# An antibody Fv meets a bacterial alpha/beta fold hydrolase

Let's begin with a phenylalanine. It sits on a helix of our target, a bacterial alpha/beta fold hydrolase, where both chains of the starting antibody Fv touch it.

Here is the target: MADPVPAGPWKSAFADVNGLRMHYVEQGVGPLVLLLHGFPELWYSWRHQLPALAQAGYRAVAPDLRGYGRTGGSGSLADYSIRNLVADIQGLLDALGEKQSVLVGHDFGAVLAWNAALLAPERVRAVAALSNRLPSQAP

And here is the starting Fv: VH: QVQLVQSGAEVKKPGASVKVSCKASGYDFEVFFMHWVRQAPGQGLEWMGWIQPELGMTNFAQIFQGRVTLTRDTSISTAYMDLNRLKSDDTAVYYCARFLFYNPPIIKDDKFVWGAGTTVTVSS VL: DIQMTQSPSSLSASVGDRVTITCQASQDINILLNWYQQQPGKAPKLLIYDATNLHTGVPSRFSGSGSGTDFTFTISSLQPEDIGTYYCQQTSLTSTFGGGTKLEIK

Here is the predicted structure of the unmutated complex.
């Protein structure tokens, strides 16, 4: 059992997403910003960004990615393909009632955000990467 | 029983290129990153880069930018490393390795698997 | 990108000695650090993953500690079969290695 969600200005929730019961934490109203953690992080890595984005007029959402935190997952490696992780992101957008989102990612979360933009460009308004460990981009 | 089988030894002249192959079995090749690491004689391990086989996304160590190309053929579960403009100090053993970077605690599979290496000798 | 500074570069110790090797990362890598042993002519063998976890089949005399930027690898009582070169490896999205520690047994 994952640790309880610490008290804060945010709201904890679950959604049925791509065959997964995904945990996420949200704060604010406005255009959606998804905050994608790196590994072995959790939504908690975004605890300072959630209030800041909410105050700036955004709906900030930070999920626990498949296999982490309160979301959990299976022990089967096949469930953790990049394509399936992007399907999780799309399912979360559907559960949140949003057509598109800005995606903000840290480390592997940034790799996931870029792959979501590649595989589902109609769901991604913009990508912001937080880390100097990002993959090299082709010219 | 994850296996990474690499192509045989190569001897090259300075200025040439080399292409090393790495055939994977025992897991879903498209799902996981493939890494390339080299080791010059008497030297340490030097990471070169990775490729994500499903989408062909790559990342390289800065020292190899512009000289190394990583590719794959998903139909035969094979990754390739091309190194061009070879110099004598590129003489090394070149390893492919599956390093499992998406690594949630619930996964218990072998997370770090190496090939046996391919010796590349660059001599005039 | 991330530089791994490993020390010492070589050491010589007797059977039964406690051996300590360190790695320092140029930036925070959380716990994403592995330790390997490599014997001549062989591929590296994983000993410890994610800073502290013993790989299956690895003797309990091997241990690792640390997080963030500073990591330590320890052999509590050196055995003759522990000869080889030891490497740390960071796995925070890339995979850079320390310079290695050549361990000789006196």
């Amino acid at each position: 059992m994952a640790d309880p969600v610490p008290a804060g200005p945010w709201k904890s929730a679950f959604a049925d997403v791509n065959g997964l019961r995904m945990h996420y934490v949200e704060q604010g109203v406005g255009p959606l910003v998804l905050l994608l953690h790196g590994f072995p992080e959790l939504w908690y890595s975004w605890r300072h960004q959630l209030p800041a984005l909410a105050q700036a007029g955004y709906r900030a959402v930070a999920p626990d990615l498949r296999g982490y935190g309160r979301t959990g997952g299976s022990g089967s490696l096949a469930d953790y393909s990049i394509r399936n992780l992007v399907a999780d992101i799309q399912g979360l957008l559907d559960a949140l009632g949003e057509k598109q989102s800005v995606l903000v990612g840290h480390d592997f979360g940034a790799v996931l955000a870029w792959n979501a933009a590649l595989l589902a460009p109609e769901r991604v308004r913009a990508v912001a990467a937080l880390s100097n460990r990002l993959p090299s981009q082709a010219p | 029983q994850v296996q990474l089988v690499q192509s045989g030894a190569e001897v090259k002249k300075p200025g040439a290129s080399v292409k090393v192959s790495c055939k994977a079995s025992g897991y879903d090749f498209e799902v996981f990153f493939m890494h390339w690491v080299r080791q010059a004689p008497g030297q340490g391990l030097e990471w070169m880069g990775w490729i994500q086989p499903e989408l062909g996304m790559t990342n390289f160590a800065q020292i190899f930018q512009g000289r190394v190309t990583l590719t794959r053929d998903t139909s035969i579960s094979t990754a390739y490393m091309d190194l061009n403009r070879l110099k004598s100090d590129d003489t090394a053993v070149y390893y492919c390795a599956r390093f499992l970077f998406y690594n949630p605690p619930i996964i218990k599979d072998d997370k770090f698997v190496w090939g046996a290496g391919t010796t590349v000798t660059v001599s005039s | 990108d991330i530089q791994m500074t490993q020390s010492p570069s070589s050491l010589s110790a007797s059977v039964g000695d406690r051996v300590t090797i360190t790695c320092q990362a140029s930036q925070d890598i959380n716990i994403l650090l592995n330790w390997y042993q490599q014997q001549p002519g062989k591929a590296p063998k994983l000993l410890i993953y994610d800073a502290t976890n013993l790989h299956t089949g690895v003797p309990s005399r091997f241990s690792g500690s640390g997080s963030g930027t500073d990591f330590t690898f320890t052999i509590s009582s050196l055995q003759p079969e522990d000869i080889g070169t030891y490497y740390c490896q960071q796995t925070s999205l890339t995979s850079t290695f320390g310079g290695g520690t050549k361990l000789e047994i006196k």

Every structure and outcome here is a prediction, with no binding experiment behind it. Numbering runs sequentially along each chain. Antibody residues carry VH or VL, and the others belong to the target. We compare each design with the baseline, the best so far.

## VH Asn103 to Pro and VL Leu93 to Trp

We replace VH Asn103 with Pro in CDR-H3 and VL Leu93 with Trp in CDR-L3, and predicted affinity falls. The asparagine's backbone hydrogen-bonds to Tyr68, whereas proline only grazes Tyr68 and Phe39. The leucine touches Asp107, Phe108 and Val111; tryptophan keeps just Val111. VH Tyr102 also loses its hydrogen bond to the Arg66 backbone. Either replacement could be responsible, and we keep neither.

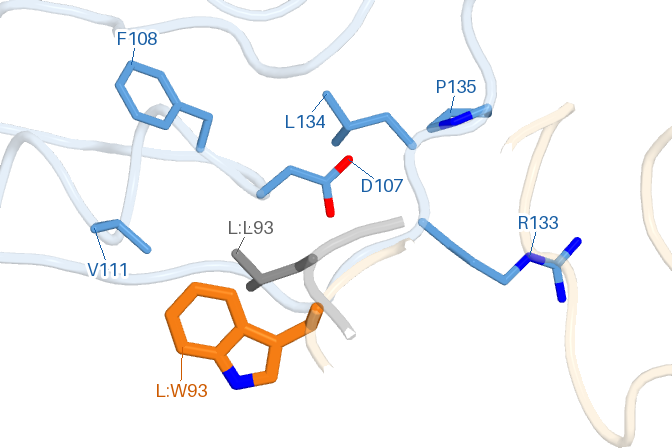
VL Leu93 to Trp near Asp107, Phe108 and Val111, with the old side chain gray, the new one orange and target residues blue. Here and below, any dashes link polar atoms that lie close in one sampled model; a bond that most other predictions lack is treated as absent in the text.

## VH Met57 to Gln

VH Met57 to Gln, in CDR-H2, gives a better predicted binder. Methionine rests against Asn115 and Pro135. Glutamine keeps Pro135, reaches Ser136 and hydrogen-bonds to Asn115, so pairing one amide with another plausibly explains the gain. This becomes our baseline.

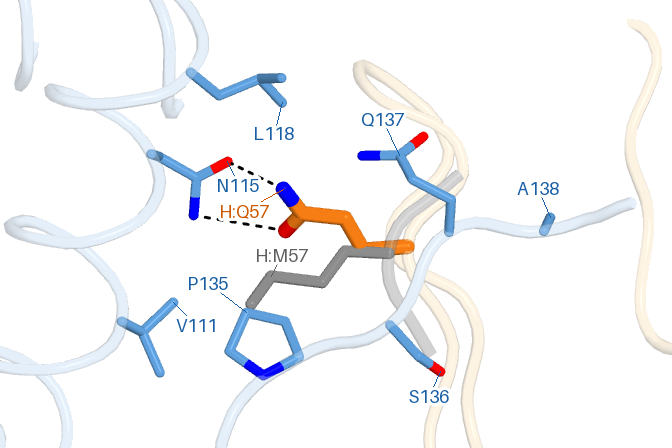
VH Met57 to Gln beside Asn115, Pro135 and Ser136.

## VH Glu54 to Tyr

In the same loop we try VH Glu54 to Tyr, and predicted affinity falls sharply. Glutamate forms a salt bridge with Arg83 and hydrogen-bonds to the backbone of Ile82 and Arg83. Tyrosine merely lies against Arg83 and Leu119. This helix seems to need the carboxylate, so glutamate stays.

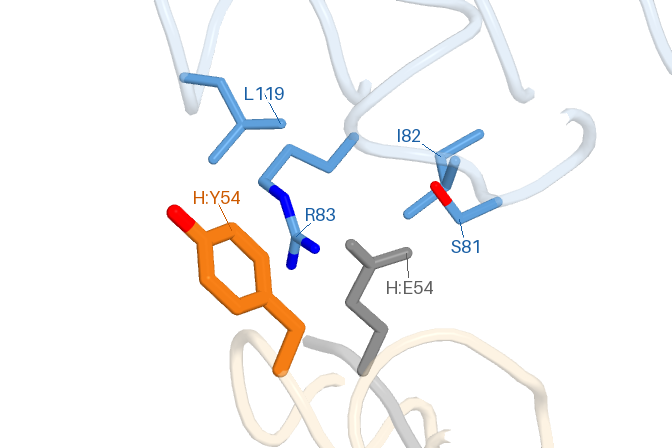
VH Glu54 to Tyr beside Ile82, Arg83 and Leu119.

## VH Gln57 to Tyr

With VH Gln57 to Tyr, we get a poorer predicted binder. The ring touches Asn115, Leu118 and Pro135, but the Asn115 hydrogen bond disappears, as do those from VH Glu54 to the target backbone. Packing apparently cannot repay those polar losses, and we retain glutamine.

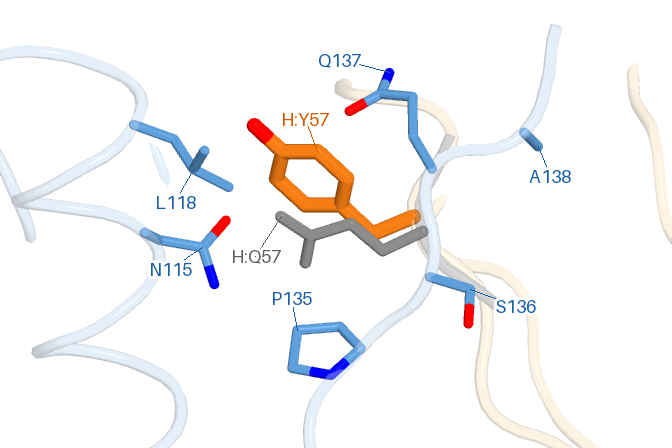
VH Gln57 to Tyr with Asn115, Leu118 and Pro135.

## VH Thr58 to Val

Next door, VH Thr58 to Val leaves predicted affinity about level. Valine lacks the hydroxyl that bonds to Ser136, yet preserves the backbone hydrogen bonds to that residue and the contact with Ala138. The hydroxyl therefore looks dispensable. The baseline stands.

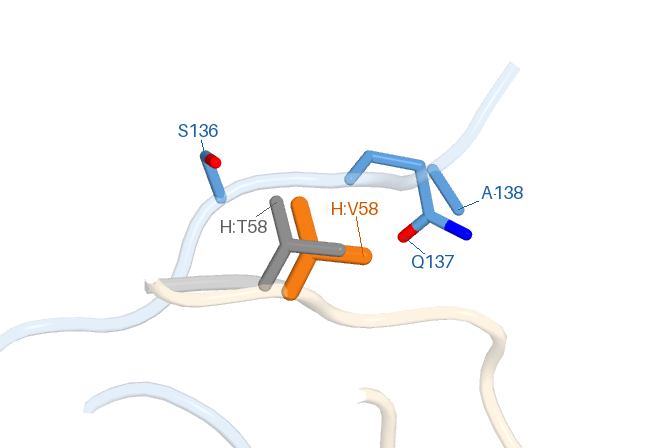
VH Thr58 to Val alongside Ser136, Gln137 and Ala138.

## VH Gln57 to Tyr and VL Leu93 to Trp

Now combine VH Gln57 to Tyr with VL Leu93 to Trp: the design is a far poorer predicted binder. The antibody shifts on the target. Tyrosine gives up the Asn115 hydrogen bond and touches only Leu118, while tryptophan exchanges leucine's Asp107 contact for Val111. Because the tyrosine alone costs less, the bulky tryptophan probably adds to the damage. Both are dropped.

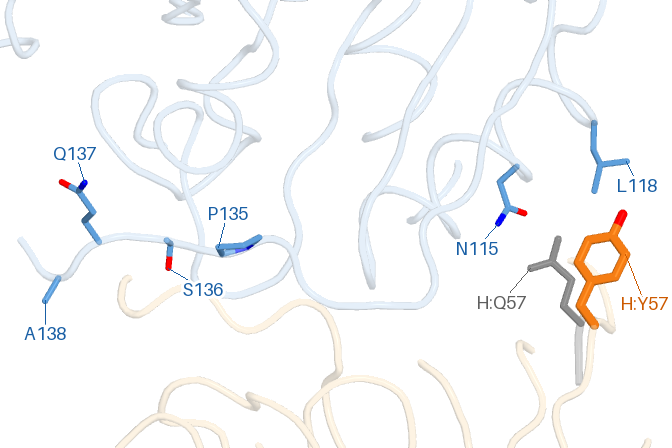
VH Gln57 to Tyr near Asn115, Leu118 and Ser136.

## VH Asn59 to Met and VH Ile107 to Met

Predicted affinity holds roughly steady when we pair VH Asn59 to Met in CDR-H2 with VH Ile107 to Met in CDR-H3. The first trades a hydrogen bond to Arg133 for added packing against Leu134 and Pro135. The second keeps Leu77 but lets go of Gly75 and Tyr80. Gains and losses may cancel, and neither replacement goes forward.

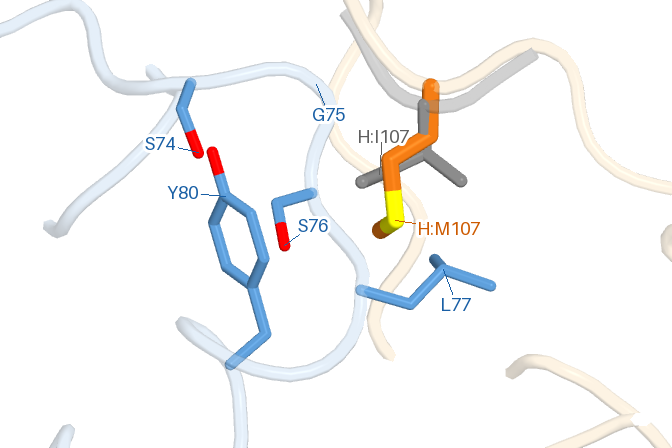
VH Ile107 to Met beside Gly75, Leu77 and Tyr80.

## VH Leu55 to Met and VL Leu93 to Asp

VH Leu55 to Met, in CDR-H2, together with VL Leu93 to Asp gives a comparable predicted binder. Methionine holds Ile82 and Leu119 but loses Asn115. Aspartate finds no lasting partner where leucine touches Asp107, perhaps because like charges repel. Those lost contacts seem to matter little here, and the baseline remains.

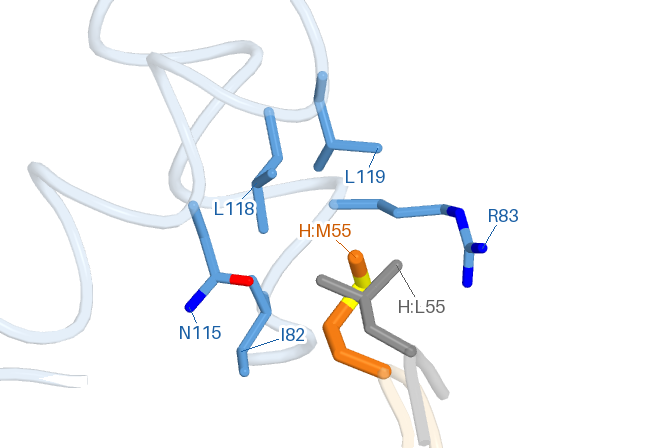
VH Leu55 to Met among Ile82, Asn115 and Leu119.

## VL Ser92 to Gly

In CDR-L3, VL Ser92 to Gly leaves predicted affinity essentially unchanged. Serine's backbone hydrogen-bonds to Asn132, while glycine only brushes Asp107. Elsewhere, VH Asn103 gains a hydrogen bond to Tyr68 as CDR-H2 loses bonds to Ser136 and Ala138, possibly an even exchange. We stay with serine.

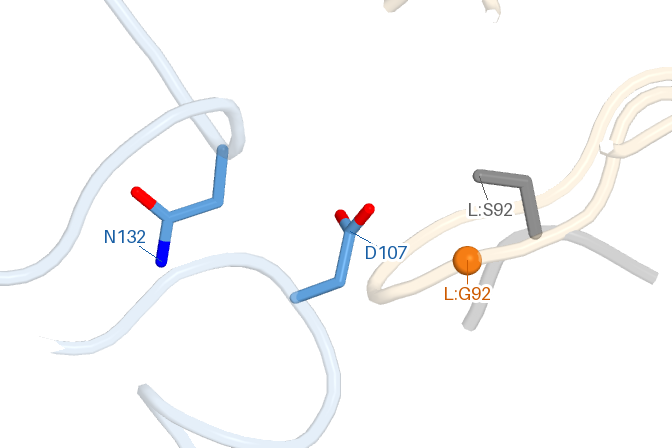
VL Ser92 to Gly with Asp107 and Asn132.

## VL Ile31 to Trp

Moving to CDR-L1, we try VL Ile31 to Trp, and predicted affinity falls. Both side chains lean on Pro40, so the larger ring finds no new partner, and VL Asp50 loses contact with Phe39. The extra bulk may disturb the fit against this target loop. Isoleucine stays.

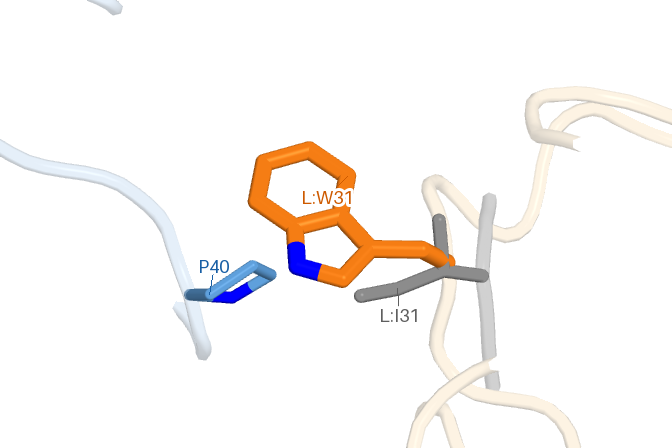
VL Ile31 to Trp next to Pro40.

## VL Leu32 to Lys

One position along comes VL Leu32 to Lys, and predicted affinity rises. Leucine simply rests on Phe39. Lysine preserves that contact, hydrogen-bonds to the Phe39 backbone and forms a salt bridge with Asp107. A hydrocarbon stem with a charged tip seems well suited to a spot between a ring and an acid, even though some CDR-H2 contacts are lost. We carry it forward.

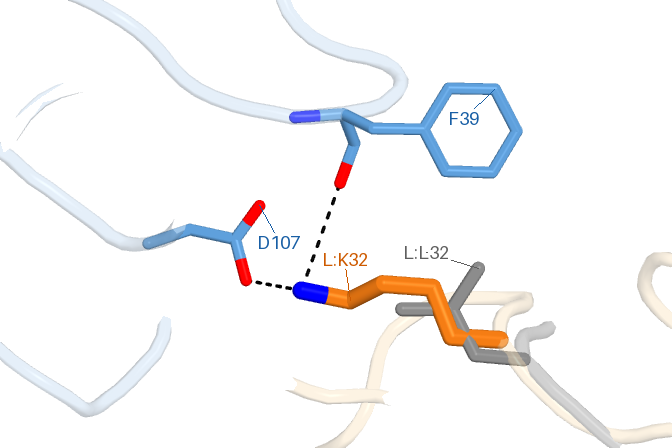
VL Leu32 to Lys with Phe39 and Asp107.

## VH Gln52 to Met

Back in CDR-H2, VH Gln52 to Met makes a better predicted binder. Both residues touch Ile82, but a nonpolar side chain is probably the more suitable partner for isoleucine. Contacts also form between VH Val31 and Tyr80, and between VH Trp50 and Pro135. Methionine joins the baseline.

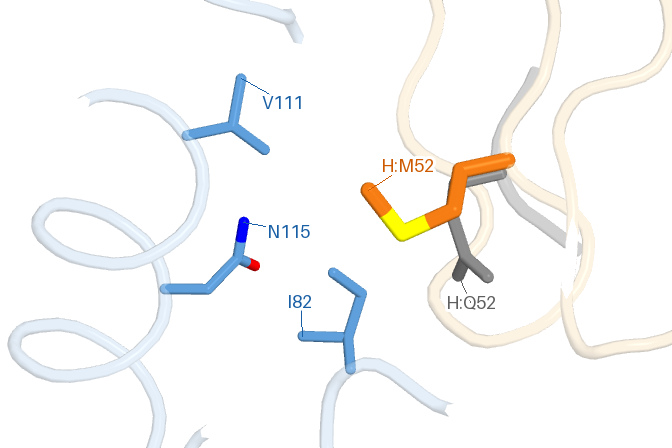
VH Gln52 to Met near Ile82, Val111 and Asn115.

## VH Val31 to Ala

After VH Val31 to Ala, in CDR-H1, predicted affinity is much the same. Valine reaches Leu77, Ala78, Tyr80 and Ser81, and alanine only Ser81. However, neighboring VH Phe32 picks up Tyr80 and Ser81, which may compensate. We keep valine.

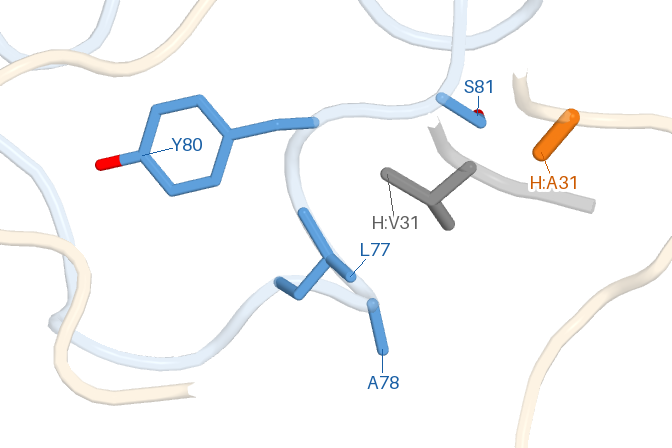
VH Val31 to Ala beside Leu77, Ala78, Tyr80 and Ser81.

## VH Phe99 to Val and VH Phe101 to Gln

In CDR-H3 we combine VH Phe99 to Val with VH Phe101 to Gln, and predicted affinity rises. Neither residue at VH position 99 makes a persistent target contact. At VH position 101, a glancing touch on Phe39 gives way to packing against Phe108. VH Tyr102 also gains contact with Arg66 and a backbone hydrogen bond to Tyr68. The loop may settle better, though we cannot credit either replacement alone. Both enter the baseline.

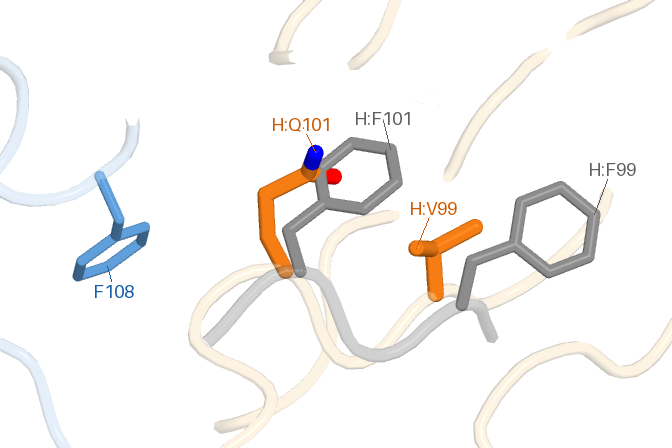
VH Phe99 to Val and VH Phe101 to Gln, with Phe108.

## VL Ile31 to Phe

The design with VL Ile31 to Phe is a poorer predicted binder. Isoleucine now touches both Phe39 and Pro40, and phenylalanine keeps only Pro40. VH Tyr102 loses its bond to Tyr68, and a new salt bridge from VL Lys32 to Glu41 apparently fails to compensate. As with tryptophan, a ring seems to fit less well here, so isoleucine remains.

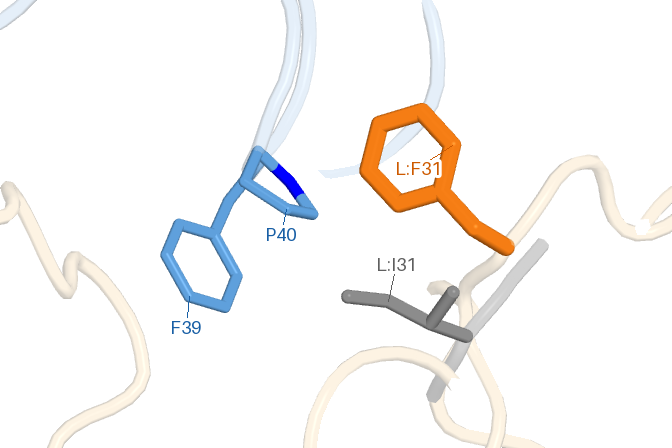
VL Ile31 to Phe beside Phe39 and Pro40.

## What this target wants

Our best design is a far better predicted binder than the start, with a confidently modelled interface. It carries VH Gln52 to Met, VH Met57 to Gln, VH Phe99 to Val, VH Phe101 to Gln and VL Leu32 to Lys.

Here is its sequence: VH: QVQLVQSGAEVKKPGASVKVSCKASGYDFEVFFMHWVRQAPGQGLEWMGWIMPELGQTNFAQIFQGRVTLTRDTSISTAYMDLNRLKSDDTAVYYCARVLQYNPPIIKDDKFVWGAGTTVTVSS VL: DIQMTQSPSSLSASVGDRVTITCQASQDINIKLNWYQQQPGKAPKLLIYDATNLHTGVPSRFSGSGSGTDFTFTISSLQPEDIGTYYCQQTSLTSTFGGGTKLEIK

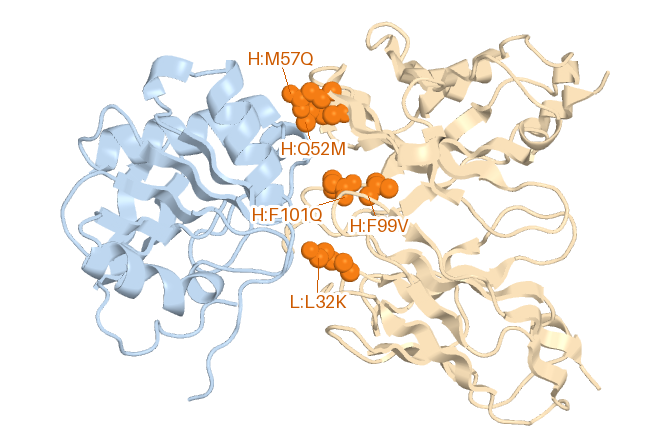
The final complex, with the target pale blue, the antibody pale orange and side chains that differ from the start as orange spheres.

CDR-H3 supplies the broadest contact. VH Tyr102 nestles among Tyr68, Tyr80, Leu85 and Phe108, while VH Pro104 and VH Ile107 add packing on Tyr80. The tyrosine and proline are never replaced, so their importance is inferred from structure alone.

Around that core, the predictions favor matched chemistry: an acid at VH 54 for Arg83, an amide at VH 57 for Asn115, a nonpolar chain at VH 52 for Ile82, and a long, positive side chain at VL 32 for Phe39 and Asp107. They also prefer valine and glutamine, as a pair, at VH 99 and VH 101.

They discourage large rings at VH 54, VH 57 and VL 31, and probably at VL 93, although tryptophan there is only tried alongside other replacements.